Tuning a nanobody against an Ignavibacteriota ferredoxin

An acidic protein surface is an awkward thing to bind. Its carboxylates are comfortable in water, so a binder that covers them has to replace their lost hydration while finding enough nonpolar surface to rest against. That is the problem posed by this patch of loops and helix on a ferredoxin from Ignavibacteriota. All structures and binding outcomes here are computed, and none comes from an assay.

Target sequence: MPWIITRLCADCQDTACVKVCPVDCIYGLTVDDSNYRKQLFIHPEECINCAACEPECPWGAIFEDAATPEIFKEDIEINAKIFEAHPKEEFTTTPEPIKTHPSPEEIEENYKKWGYQK

Starting nanobody: QVQLVESGGGLVRPGGSLRLSCAASGSIVSRYIMGWYRQAPGKQRELVARIGSLGYTNYADSVKGRFTISRDNAKNAVYLQMNSLKPEDTAVYYCNAYKGFKPDYDYWGQGTQVTVSS

The predicted pose of the binder on its target:
Amino acid sequence: MPWIITRLCADCQDTACVKVCPVDCIYGLTVDDSNYRKQLFIHPEECINCAACEPECPWGAIFEDAATPEIFKEDIEINAKIFEAHPKEEFTTTPEPIKTHPSPEEIEENYKKWGYQK
Amino acid sequence: QVQLVESGGGLVRPGGSLRLSCAASGSIVSRYIMGWYRQAPGKQRELVARIGSLGYTNYADSVKGRFTISRDNAKNAVYLQMNSLKPEDTAVYYCNAYKGFKPDYDYWGQGTQVTVSS
């Protein structure tokens, strides 16, 4: 799995990453499931490993598999499992943004929320 | 191109069992999300069971505990074991395969009739 979206995206969903994906493989879940945070996910079988999405996320939520912080290692598996747990009809490639253009303070507050030190 | 061929349908009394098979062309069963859907007359096609490339299974609430999806990668086949059949299970059953959510990765069989009747 080359690129994943971590829990740093949860309840943030800027969605700038969606626009730059050349294969439209970044999805939002359209139904409620308490096993999955409200965030975006990269489809592991569709991803072509181009890295275009990573710099577009102002929340810094997107990582290559190998570079994923230890505290987020479980998100690698979650990013794959959701596409097996839900049928394709419960996903969208046009998710609504939640928090766009965050200030540096808002980003730092999100890092503290998850115990993340950049 | 992927081709899917269902078999094992037929007439069975309530409480009986059937095993549906789905044979796939090429070695795709290990790499695709495989599923069974059904469509009763006048109703929309609905998910029955799904098994992913990572082995996660999902079942419609109406069949949980009675139906089991399984995969044989060596035979490139997927099965649906249907136990404790009810008249409400009467439908055409379709095998489905998809790898990504794009149309080029979404394949359907022609269907096999299952009739549960006294």

Numbering is sequential along each chain, with no antibody scheme applied. Ferredoxin residues are labelled "target", and all others belong to the nanobody. Each design is made from the parent sequence, meaning the best one so far. Initially that is the starting nanobody, which cannot be placed on the target with confidence.

The first design combines L54D in CDR2 with Y98L+F101Y in CDR3, none of which has reliable contacts to start from. The variant shows reduced predicted binding. Its placement is also uncertain, so there is no structural explanation and no way to assign blame among the mutations.

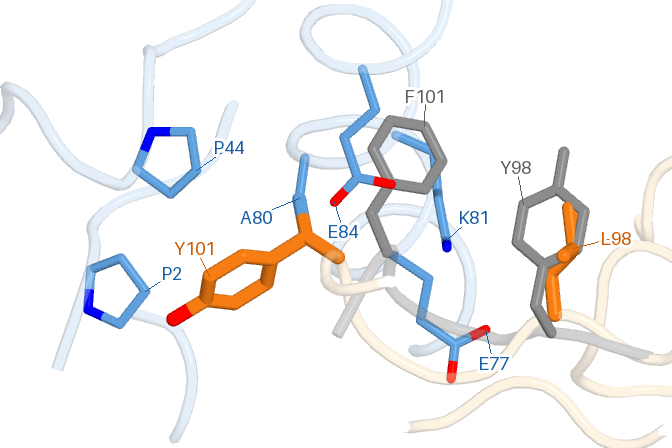
F101Y and Y98L near target P2, P44, E77, A80, K81 and E84, with the old binder laid onto the new pose, old side chains gray, new ones orange and target residues blue. Dashes in these pictures mark polar contacts in a single prediction; only those that persist from model to model count as bonds in the text.

S53R replaces a small CDR2 serine whose contacts are likewise undefined. This form is predicted to grip the target more tightly and becomes the parent sequence. A definite pose emerges, in which R53 forms salt bridges with target E45 and E84, also resting against the latter and hydrogen bonding to it through the backbone. A long, positive side chain probably anchors the loop between these carboxylates.

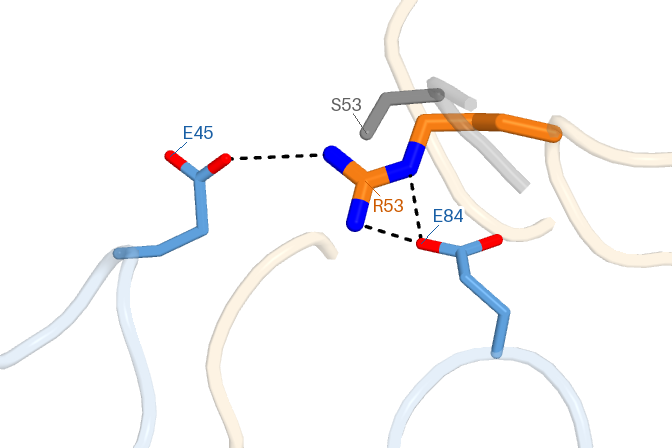
S53R with target E45 and E84.

Y56K+K99P+D106S changes a tyrosine lying against target E84 and A85, a lysine grazing target H43 and E45, and an aspartate paired with target K88. The prediction is a large setback, with no dependable pose. Losing the salt bridge or constraining CDR3 with proline could be responsible, but the effects cannot be separated.

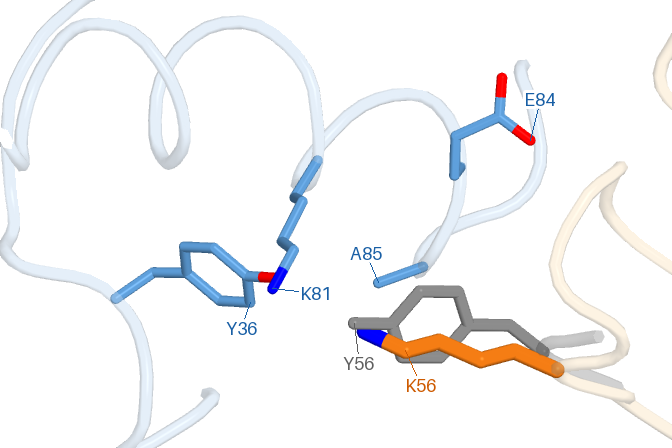
Y56K laid onto the earlier pose, with target Y36, K81, E84 and A85.

G52A adds a methyl group to a CDR2 glycine that just brushes target E84. Relative to the parent sequence, it seems to strongly disfavor the modelled complex. The nanobody loses its defined placement, perhaps because the loop cannot accommodate the methyl in this sequence background.

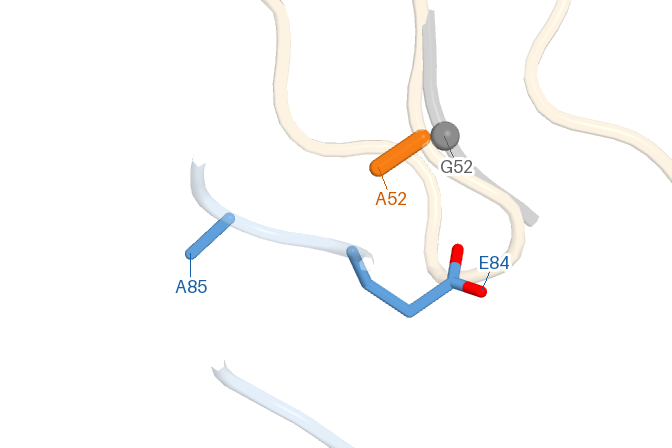
G52A laid onto the earlier pose, with target E84 and A85.

I28D+K99H+F101L spans CDR1 and CDR3. I28 has no lasting target contact, K99 skims target H43 and E45, and F101 sits against target Y27, H43, F83, K88 and F91. Predicted binding is far better than the parent's, and all three mutations are carried forward. H99 hydrogen bonds to target E45, L101 occupies much the same aromatic patch and keeps the backbone hydrogen bond to target E46, and N96 gains a hydrogen bond to target K88. A better polar match at 99 and a more compact side chain at 101 are plausible contributors, though no mutation is isolated.

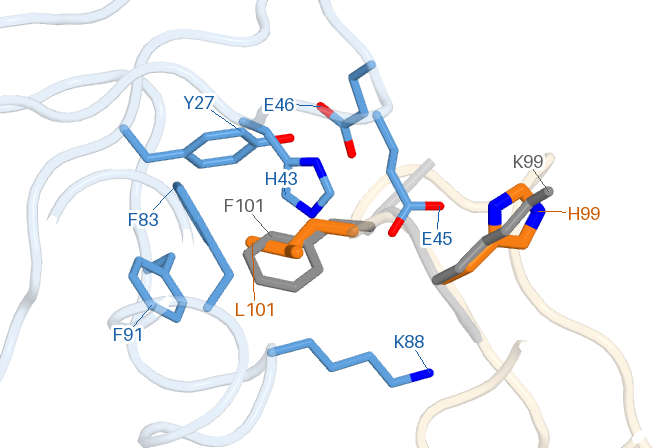
F101L and K99H with target Y27, H43, E45, E46, F83, K88 and F91.

R53P replaces the arginine that bridges target E45 and E84. For predicted binding this is very harmful, and no reliable pose remains. Proline lacks both the charge and the backbone NH, so it probably removes the anchor and may distort CDR2 as well.

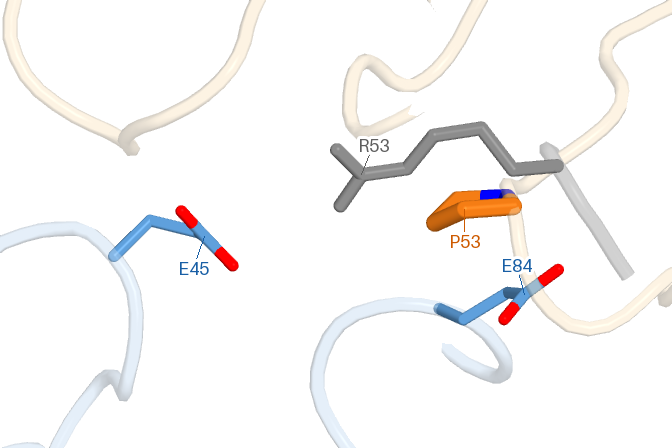
R53P with target E45 and E84.

Y56L swaps the CDR2 ring resting on target E84 and A85 for an aliphatic side chain. The variant shows essentially unchanged predicted binding, and the parent keeps Y56. Leucine still covers target A85, although both it and L54 lose touch with target E84. Modest nonpolar contact seems sufficient here.

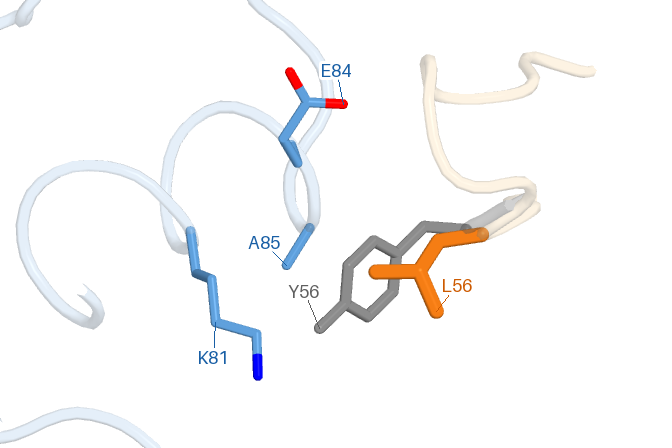
Y56L with target K81, E84 and A85.

R50Y changes a CDR2 arginine that hydrogen bonds to the backbone of target E84 and leans on target P87. This form is predicted to grip far less tightly and has no settled placement. A rigid phenol presumably cannot reproduce arginine's reach and hydrogen bond donation to the target backbone.

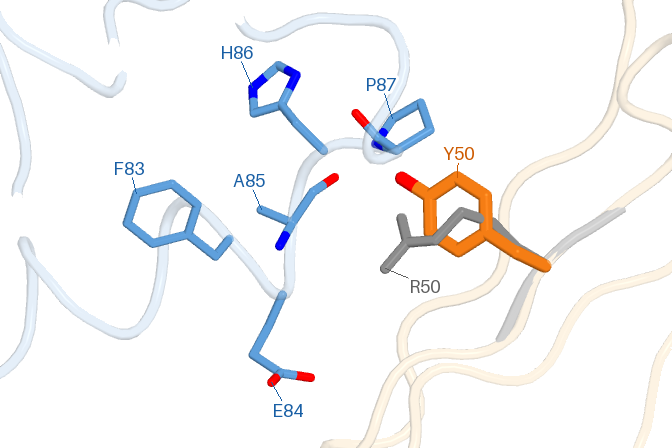
R50Y laid onto the earlier pose, with target F83, E84, A85, H86 and P87.

Y98L, now alone, replaces a CDR3 tyrosine that lies along target K88 and hydrogen bonds to its backbone. It is likely a large setback, judging by the prediction, and the pose becomes uncertain. Leucine keeps the hydrophobicity, which suggests that the ring shape, the hydroxyl or both matter.

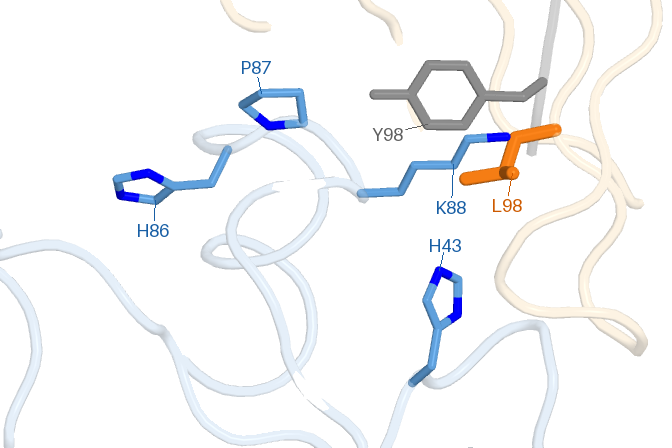
Y98L with target H43, H86, P87 and K88.

L54D, also alone, puts a carboxylate where leucine touches target K81 and E84. It seems to favor formation of the modelled complex and joins the parent sequence. The contacts do not explain why: D54 sits near the like charge of target E84, and Y56 loses its contact with that glutamate.

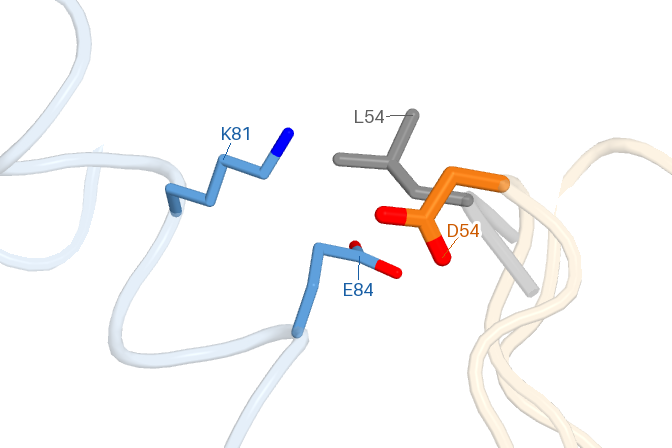
L54D with target K81 and E84.

Y105K replaces a CDR3 tyrosine resting against target E46. Predicted binding is worse than the parent's. K105 finds no stable partner. Nearby, H99 gains a backbone hydrogen bond to target H43, while K102 trades its backbone hydrogen bond to target E46 for packing and bonds to the backbone of target V23. These adjustments apparently cannot make up for the ring, and a positive charge near an acid does not guarantee a salt bridge.

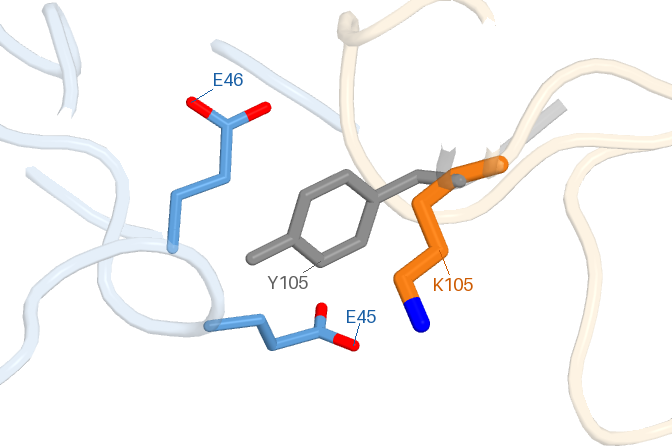
Y105K with target E45 and E46.

Y98N puts a short amide in place of the ring alongside target K88. For predicted binding it is harmful. N98 makes no persistent contact, Y37 and N58 lose their packing against target E89 and P87 respectively, and N96 loses its bond to target K88. The tyrosine probably helps seat this whole target loop.

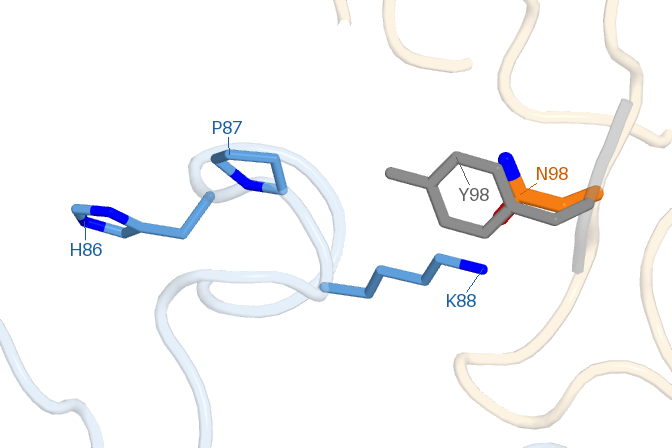
Y98N with target H86, P87 and K88.

N58K lengthens a CDR2 side chain that touches target P87. The variant shows reduced predicted binding, even though K58 keeps that contact and adds a salt bridge to target E90. The contacts leave this unexplained, although an exposed ion pair may not repay the cost of ordering and desolvating a lysine.

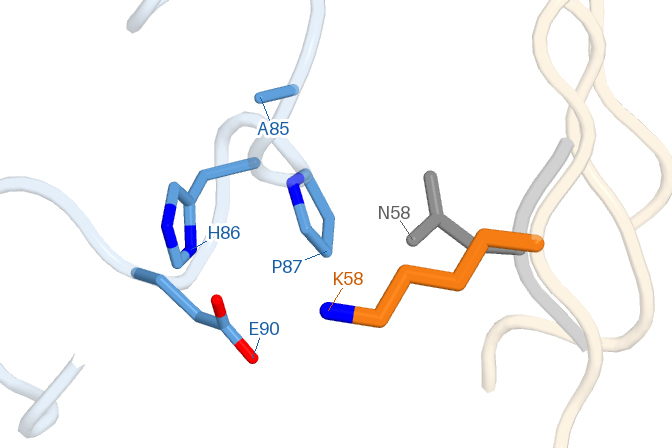
N58K with target A85, H86, P87 and E90.

G52A returns in a parent sequence that has since acquired I28D+L54D+K99H+F101L, with the glycine still only brushing target E84. This form is predicted to grip more tightly, and the mutation is kept. A52 now rests against target E84, and R50 gains hydrogen bonds to the backbone of target F83 and H86. The intervening mutations may have changed how CDR2 sits, so that a previously disruptive methyl now fills a small gap.

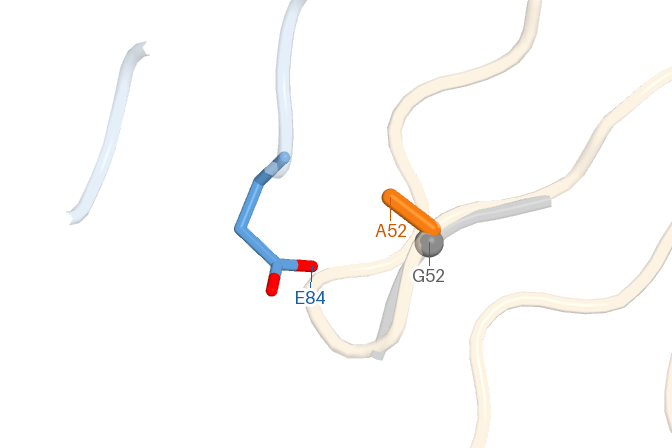
G52A with target E84.

I33Y enlarges a CDR1 residue in contact with target E84. The prediction is a large setback. Y33 touches target F83 and hydrogen bonds to target E84, and D54 and N58 pick up contacts too, but H99 loses its hydrogen bond to target E45. The bulky ring may shift the interface at the expense of a more valuable interaction.

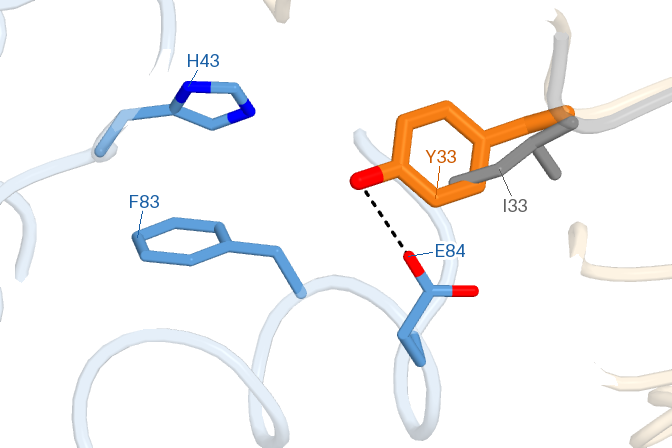
I33Y with target H43, F83 and E84.

D28S+R53S+H99K changes an aspartate with no regular target contact, the arginine paired with target E45 and E84, and the histidine bonded to target E45. It seems to strongly disfavor the modelled complex. S53 manages only a hydrogen bond to target E84, K99 makes a backbone hydrogen bond to target H43, and R50 releases the backbone of target F83 and H86. The missing salt bridges are a likely cause, given the other results at position 53, but the other mutations may contribute.

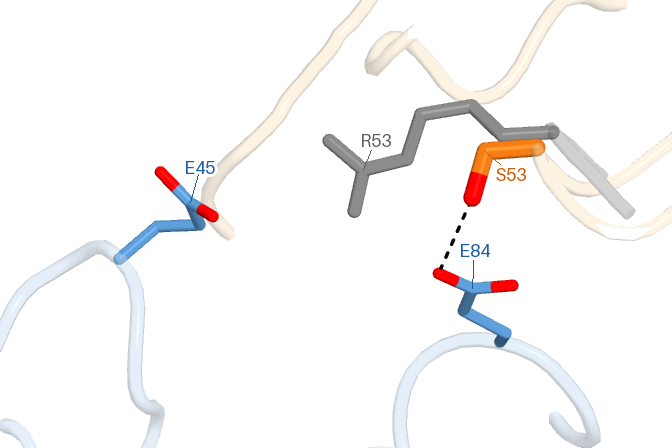
R53S with target E45 and E84.

Y98E places an acid where tyrosine contacts both the side chain and backbone of target K88. Predicted binding is worse than the parent's. E98 does form a salt bridge with that lysine, and K102 bonds to the backbone of target V23, but Y37 lets go of target E89 and N58 of target P87. As with asparagine, removing the ring appears to loosen the neighboring contacts.

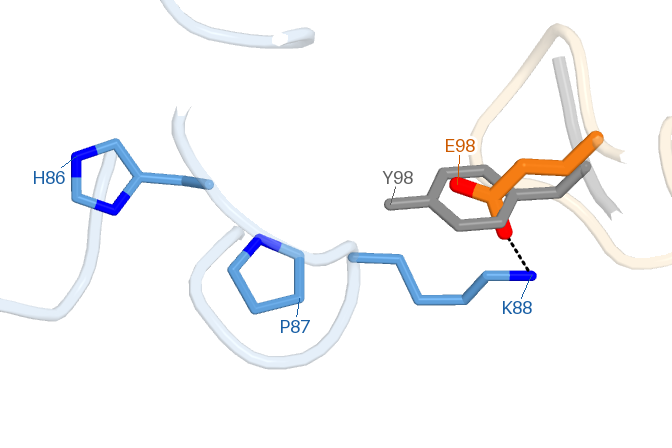
Y98E with target H86, P87 and K88.

The best design overall is I28D+G52A+S53R+L54D+K99H+F101L, which has a confidently modelled interface and far better predicted binding than the start.

Final sequence: QVQLVESGGGLVRPGGSLRLSCAASGSDVSRYIMGWYRQAPGKQRELVARIARDGYTNYADSVKGRFTISRDNAKNAVYLQMNSLKPEDTAVYYCNAYHGLKPDYDYWGQGTQVTVSS

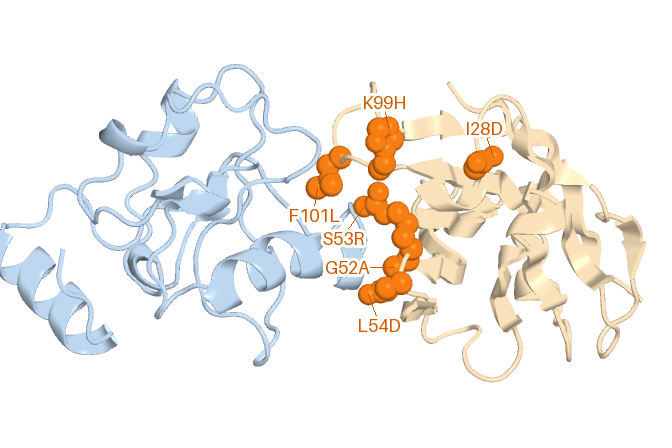
The whole final complex, with the target pale blue, the binder pale orange and side chains that differ from the start as orange spheres.

For this target, the predictions favor positive charge in specific places: arginine at 53 between target E45 and E84, and arginine at 50 bonding to the backbone of target F83, E84 and H86. Around target E84 they favor compact nonpolar side chains, namely I33 and, in a suitable background, A52. Position 56 accepts tyrosine or leucine, while aspartate is preferred to leucine at 54 for unclear reasons.

In CDR3, the predictions favor tyrosines at 98 and 105, against target K88 and E46 respectively. The preferred loop also has H99 bonded to target E45, L101 on the patch formed by target Y27, F83 and F91, and D106 paired with target K88, although these positions are only tested in combinations. Avoid proline at 53, tyrosine at 33 or 50, and charges added merely because an opposite charge is nearby, since those at 58, 98 and 105 all weaken predicted binding.